# Editing a minibinder against mouse carboxypeptidase X1

The target was the F5/8 type C domain of probable carboxypeptidase X1 from Mus musculus.

Target sequence: PGCPPLGLESLRVSDSQLEASSSQSFGLGAHRGRLNIQSGLEDGDLYDGAWCAEQQDTEPWLQVDAKNPVRFAGIVTQGRNSVWRYDWVTSFKVQFSNDSQTWWKSRNSTGMDIVFPANSDAETPVLNLLPEPQVARFIRLLPQTWFQGGAPCLRAEILAC

Starting binder: ESLKARIRKLKAKIKKFVKKLANLSLKEFDKTEDKQEAEYQSYVRQLRALYFEAKEKGDKESQEELKKIYEWFKNKSKKIVKMYYDLKAAQ

Predicted complex (target, then binder):
């Protein structure tokens, strides 16, 4: 009944549709910010288990270009798939755009930017439904807080119609 | 030395490391975590090197065995490391 996954997990959303404000390394790039992605044995490139922004990035974001306007309805987040690292986002904001230049945020009934609760461990997915679905082409997830001593890392899926 | 023999030797080293990791006290783990992580990553690099060699040779049997060793290694290590973090959080 709800809106289906856009396709980050399934790879229907291609790597070229994903961008980020920054990445700690290629193996922690935007293309790794896909729900349930696992670190693996692939080709010498250290394919790690999430998108992770650089430590110095003061306004981190992960962006999905749906290529066409869609009705964004929800977000599923996970932390980083890692044996050793305790890296996960604990809260985030969401913003939308039609042109990747001008953005508006998901806001509550009092006009305040909504801060969505995110993850409390590496693997357990957390679903957040938008209070009002938004019709837009682009969506950004903006980590606000993350596990103390860790980094702003996430994997995601977007629900859209 | 054959690829299969090298895989067998690496698997034995990895099993020994996992057993060692599982037998550390919480204090020992806290003190040596960076060293244990470095050793883990060294074994992962060695598995990747053998996997690439198997792929270059078209040796599908070795490719499958290396994937199984890696998945076992990753899953066992993750469970052990999580145990230490859970114990730390409880204290």
């Amino acid at each position: 009944p709800g809106c289906p996954p856009l396709g980050l997990e399934s790879l229907r959303v291609s790597d070229s549709q994903l961008e980020a404000s920054s990445s700690q390394s290629f193996g922690l790039g935007a293309h790794r910010g896909r729900l349930n992605i696992q670190s693996g044995l692939e080709d010498g490139d250290l394919y790690d288990g999430a998108w992770c922004a650089e430590q110095q990035d003061t306004e981190p974001w992960l962006q999905v270009d749906a290529k066409n306007p869609v009705r964004f309805a929800g977000i599923v987040t996970q932390g980083r798939n890692s044996v050793w690292r305790y890296d996960w986002v604990t809260s985030f904001k969401v913003q939308f755009s039609n042109d990747s230049q001008t953005w508006w945020k998901s806001r509550n009934s009092t006009g305040m930017d909504i801060v969505f609760p995110a993850n409390s461990d590496a693997e357990t997915p957390v679903l957040n439904l938008l209070p009002e679905p938004q019709v837009a082409r682009f969506i950004r997830l903006l980590p606000q807080t993350w596990f103390q001593g860790g980094a702003p890392c996430l994997r995601a899926e977007i629900l859209a119609c | 030395e054959s690829l299969k023999a090298r895989i067998r030797k690496l698997k034995a080293k990895i099993k020994k490391f996992v057993k060692k990791l599982a037998n550390l006290s919480l204090k020992e783990f806290d003190k040596t975590e960076d060293k244990q992580e470095a050793e883990y990553q060294s074994y992962v690099r060695q598995l990747r090197a053998l996997y690439f060699e198997a792929k270059e040779k078209g040796d599908k049997e070795s490719q499958e065995e290396l994937k199984k060793i890696y998945e076992w290694f990753k899953n066992k290590s993750k469970k052990i490391v999580k145990m230490y973090y859970d114990l730390k959080a409880a204290q």

All structures and binding outcomes here were predicted from models of the complex, not measured.

## Round 1: E71D

E71D shortened Glu71, on the binder's third helix, in a starting design that had no reliable docked position. Under this edit, the predicted affinity stayed equally poor. Trimming the acid produced no defined interface, and the starting design remained the parent, the best design so far.

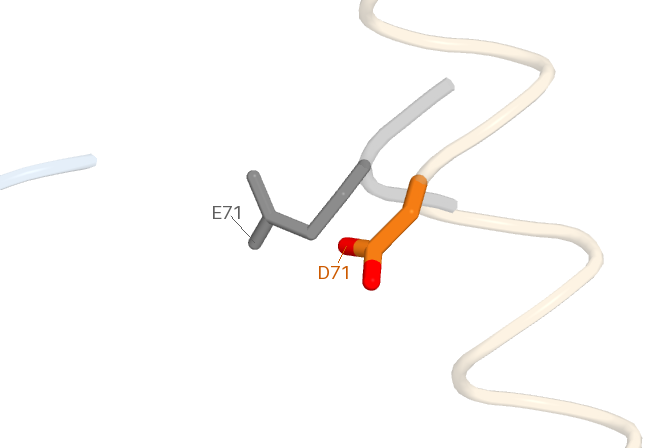
E71D, with the old side chain gray and the new one orange; target residues, blue in close-ups, are too distant to appear here. Dashes in these pictures mark polar contacts in a single prediction; some don't hold up in repeat predictions, and the text doesn't count them.

## Round 2: E71S/K74F

This round replaced Glu71 and Lys74 on helix 3, neither with assignable contacts. Versus the parent, the variant was predicted to bind far more strongly, and it became the new parent. Phe74 lay against target Ser39, Asn81, Ser82 and Val83, while Ser71 found no lasting partner. A ring bridging two target loops could explain the gain, although neither edit was tested alone.

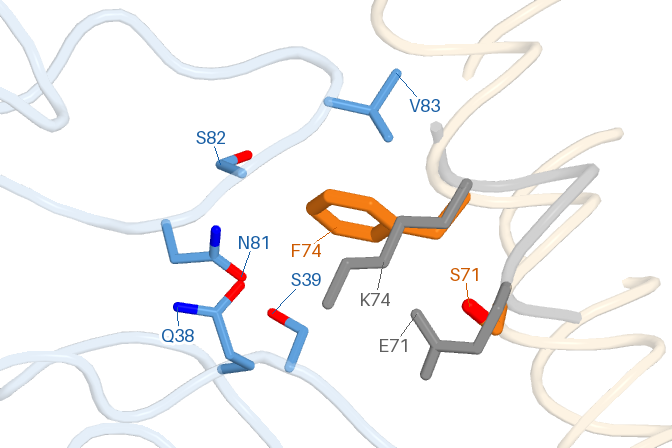
E71S/K74F near target Gln38, Ser39, Asn81, Ser82 and Val83.

## Round 3: E37Y

Glu37, on binder helix 2, rested against target Trp84. In the models, the E37Y change seemed to hurt badly, and it was dropped. The binder no longer docked reliably, perhaps because a rigid, bulky ring did not fit beside the tryptophan.

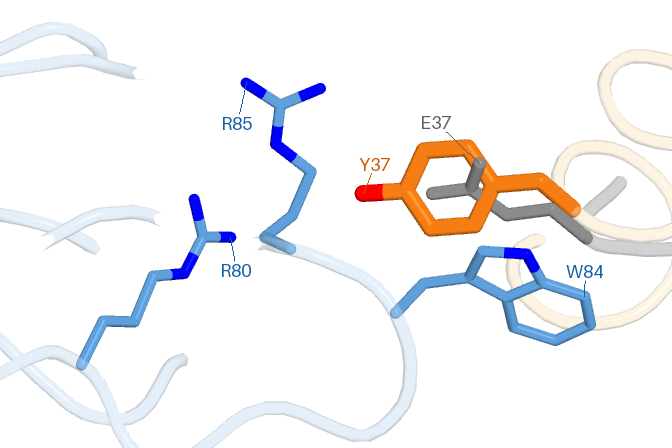
E37Y near target Arg80, Trp84 and Arg85.

## Round 4: R48K

Binder Arg48, on helix 2, hydrogen-bonded to the backbone of target Gly40 and touched Leu41. Under R48K, the computed affinity hardly moved, so the parent stayed. Lysine contacted target Leu41 and Leu46 and bonded to the latter's backbone. Either positive side chain could apparently serve as a donor to this loop.

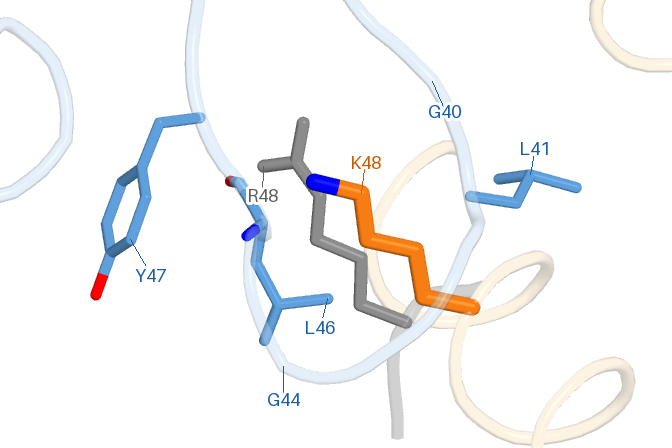
R48K near target Gly40, Leu41, Gly44, Leu46 and Tyr47.

## Round 5: Y70F

Y70F removed the hydroxyl from Tyr70, a helix 3 residue lying across target Ser39, Gly40 and Leu41. The variant was predicted to bind about as well as the parent, which was kept. Phenylalanine covered the same residues, suggesting that the hydroxyl was dispensable here.

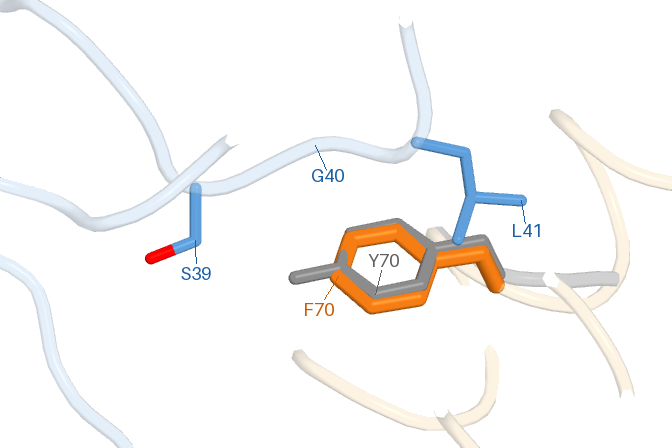
Y70F near target Ser39, Gly40 and Leu41.

## Round 6: Y40M

Binder Tyr40, on helix 2, pressed against target Val83 and Trp84. The Y40M change seemed to do great harm to predicted binding and was discarded. No dependable binding mode remained, possibly because a flexible chain could not replace a flat ring against these nonpolar residues.

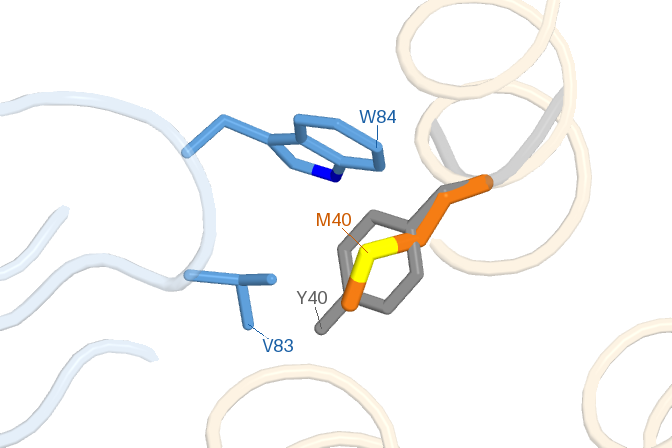
Y40M near target Val83 and Trp84.

## Round 7: Y70H

Y70H put a smaller, more polar ring where binder Tyr70 met target Ser39, Gly40 and Leu41. Under this edit, the modelled affinity held roughly steady, and the parent stood. Histidine touched target Gly40, Leu41 and Leu46, while binder Glu37 and Gln41 gained hydrogen bonds to target Tyr47. In this parent, the position seemed to accept various rings.

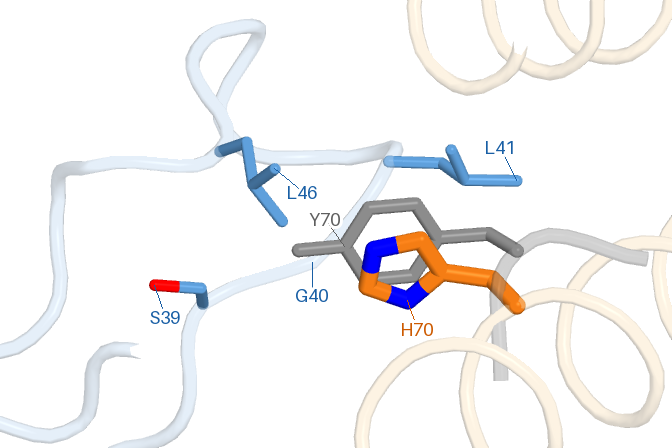
Y70H near target Ser39, Gly40, Leu41 and Leu46.

## Round 8: R48M

R48M removed the charge of binder Arg48, which engaged target Gly40 and Leu41. Versus the parent, the variant was expected to be the weaker binder and was set aside. Methionine touched target Asp45 and Leu46 without hydrogen bonding, and binder Lys67 lost its salt bridge to target Glu42. Since lysine was tolerated, this acidic loop probably preferred a positive donor.

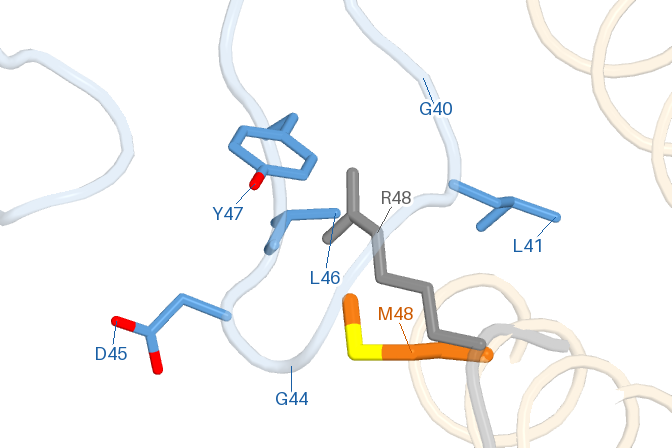
R48M near target Gly40, Leu41, Asp45 and Leu46.

## Round 9: S71R/Y85R

On binder helix 3, Ser71 had no consistent partner, and Tyr85 leaned on target Tyr86. The S71R/Y85R change seemed to help predicted binding, and both edits were carried forward. Binder Arg71 hydrogen-bonded to the backbone of target Ser39, while binder Arg85 kept the tyrosine contact. Arginine's length plausibly reached a loop that serine could not.

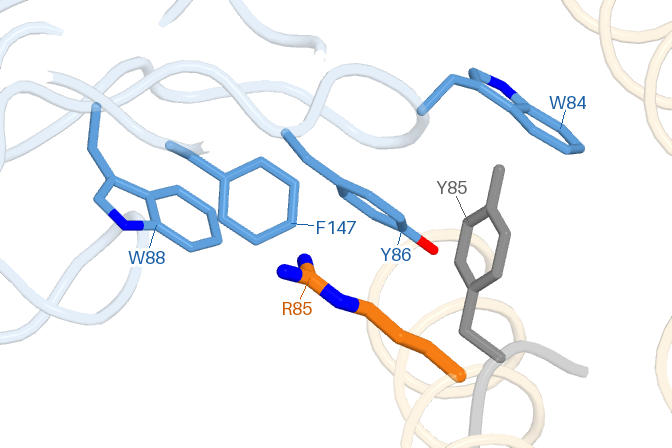
Y85R near target Trp84, Tyr86, Trp88 and Phe147.

## Round 10: R85Y

R85Y restored tyrosine where binder Arg85 touched target Tyr86. Under this reversal, the predicted affinity barely shifted, and the parent kept arginine. Tyrosine made the same contact, and binder Arg48 gained hydrogen bonds. With the earlier pair now separated, S71R was the likely source of its gain.

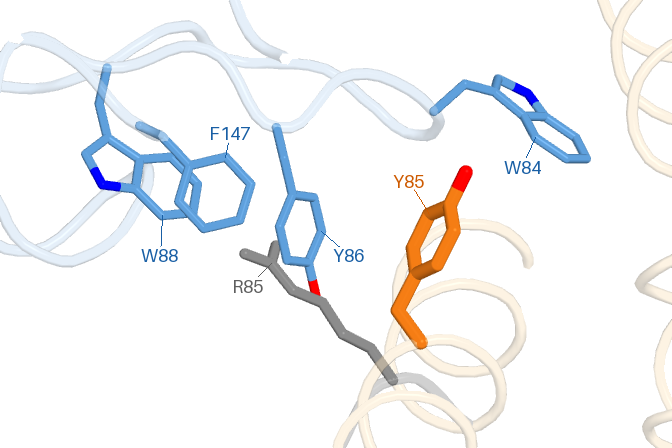
R85Y near target Trp84, Tyr86, Trp88 and Phe147.

## Round 11: K67W/R85I

On binder helix 3, Lys67 formed a salt bridge with target Glu42, and Arg85 met target Tyr86. Versus the parent, K67W/R85I was computed to bind more weakly and was not kept. Tryptophan lay on target Gly40 and Leu41, and isoleucine on target Tyr86. Losing the charge pair may have mattered, but binder Lys55 picked up target Glu42, and neither edit was isolated.

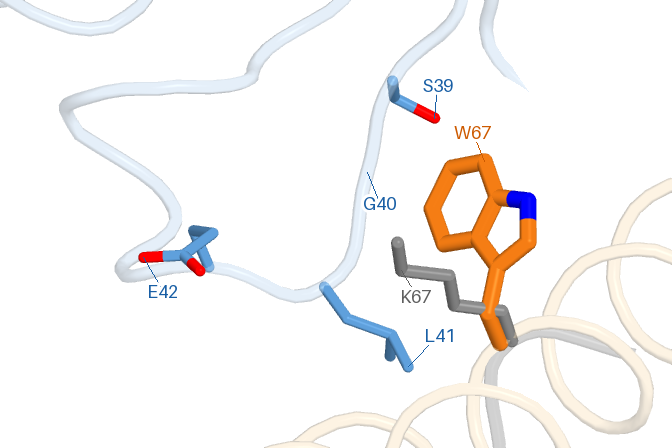
K67W near target Ser39, Gly40, Leu41 and Glu42.

## Round 12: Y40V/R71Y

Binder Tyr40 contacted target Val83 and Trp84, while binder Arg71 bonded to target Ser39. The Y40V/R71Y change appeared very damaging in the models, so the parent remained. The variant had no trustworthy placement. Losing the ring at 40, as in round 6, could have contributed, as could losing arginine's reach at 71.

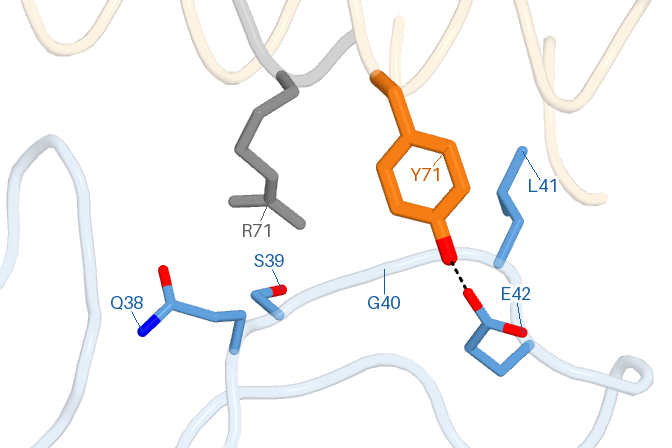
R71Y near target Gln38, Ser39, Gly40, Leu41 and Glu42.

## Round 13: R48H/F74S

Binder Arg48 bonded to the backbone of target Gly40 and Gly44 and paired with Asp45, while binder Phe74 covered target Asn81, Ser82 and Val83. Under R48H/F74S, the predicted affinity fell steeply, and the pair was rejected. Docking became uncertain. A long positive donor and a hydrophobic ring had gone together, so either loss might have been responsible.

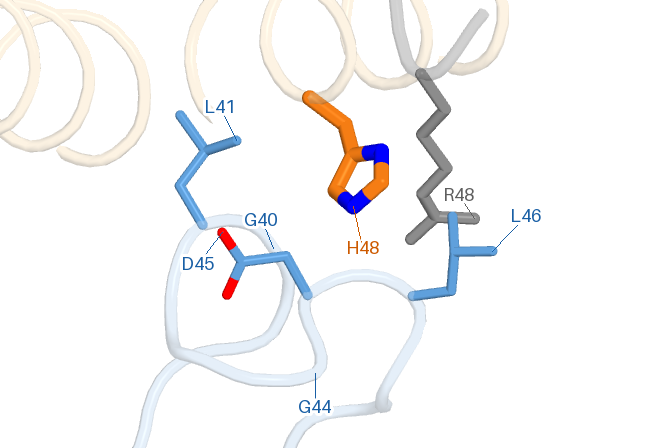
R48H near target Gly40, Leu41, Gly44, Asp45 and Leu46.

## Round 14: Y70H/R85Y

Binder Tyr70 hydrogen-bonded to target Ser39 and lay along Ser39 to Leu41; binder Arg85 touched target Tyr86. The Y70H/R85Y variant was predicted to bind less well than the parent and was dropped. Target Tyr86 stayed in contact, but histidine reached only target Gly40 and Leu41, and binder Arg71 lost its backbone bond. Each edit had been neutral alone, though Y70H was tested beside binder Ser71, so its effect may have depended on its neighbour.

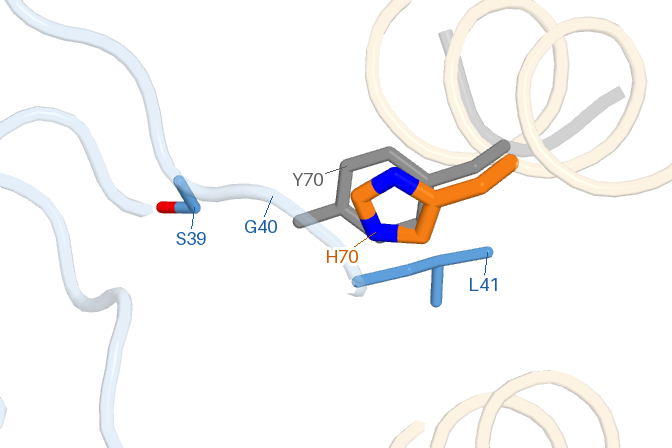
Y70H near target Ser39, Gly40 and Leu41.

## Round 15: Y40H

Y40H placed a smaller ring where binder Tyr40 met target Val83 and Trp84. The change seemed to improve modelled binding, and the variant became the parent. Histidine kept both partners, while binder Val81 lost touch with target Val83. This fitted a preference for a ring at 40, but the contacts did not explain the gain.

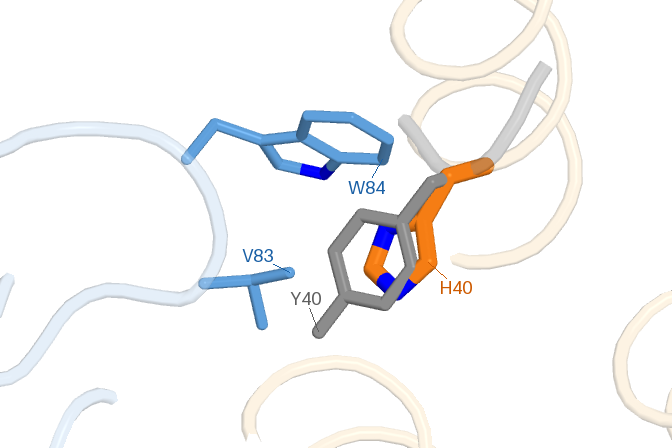
Y40H near target Val83 and Trp84.

## Round 16: E37M/R85K

Binder Glu37 rested on target Trp84, while binder Arg85 bonded to that residue's backbone and touched target Tyr86. Under E37M/R85K, the expected affinity was essentially unchanged, and the parent was retained. Both replacements preserved those contacts, probably because they were similarly flexible. Binder Arg71 lost its bond to target Ser39 at no evident cost, so that bond alone may not explain its value.

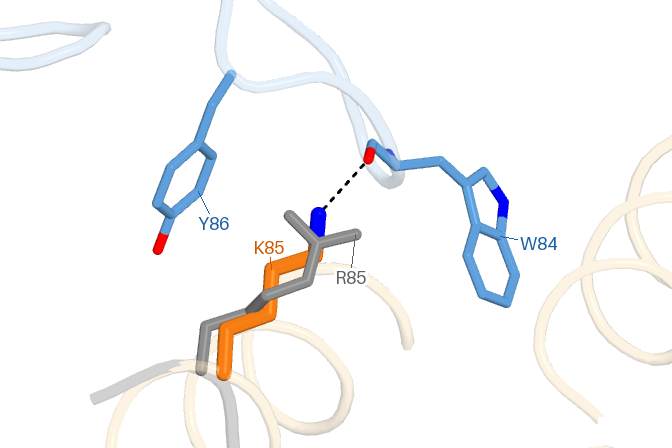
R85K near target Trp84 and Tyr86.

## Round 17: Y70T/F74L

Binder Tyr70 covered target Ser39 to Leu41, and binder Phe74 spanned target Ser39 and Asn81 to Val83. Versus the parent, Y70T/F74L was predicted to be a far weaker binder and was discarded. Threonine no longer reached target Ser39, and leucine missed target Asn81 and Ser82. The smaller side chains probably covered the loops too thinly, though their separate effects were unknown.

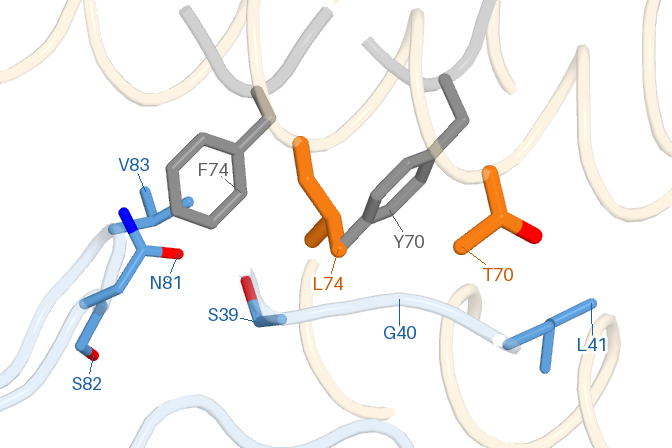
Y70T/F74L near target Ser39 to Leu41 and Asn81 to Val83.

## What the predictions favored

The best design came from round 15 and carried Y40H/E71R/K74F/Y85R. It was predicted to bind far better than the start, with moderate confidence in its interface.

Final binder: ESLKARIRKLKAKIKKFVKKLANLSLKEFDKTEDKQEAEHQSYVRQLRALYFEAKEKGDKESQEELKKIYRWFFNKSKKIVKMYRDLKAAQ

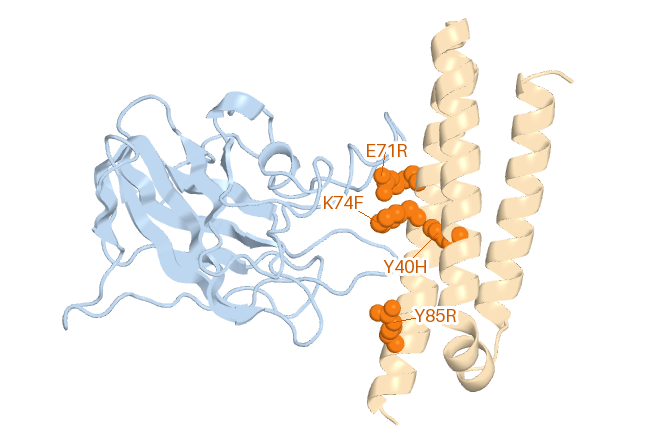
The final complex, with the target pale blue, the binder pale orange and side chains differing from the start as orange spheres.

The predictions favored a binder whose second and third helices held two target loops, around Ser39 to Asp45 and Asn81 to Tyr86. Binder rings supplied the central packing: phenylalanine at 74 between the loops, tyrosine or phenylalanine at 70, and histidine, ahead of tyrosine, at 40 against target Val83 and Trp84.

Around these, the models favored long positive side chains: arginine or lysine at binder position 48, and arginine at 71, donating hydrogen bonds to the target backbone. Binder Lys55, Lys67 and Lys78 paired with target Asp43, Glu42 and Glu123, respectively. Binder position 85 accepted arginine, lysine or tyrosine, and 37 accepted glutamate or methionine.

The single edits to avoid were tyrosine at 37 and methionine at 40 or 48. Removing the rings at 70 and 74, or placing tryptophan at 67, was also disfavored, but only on the evidence of paired edits.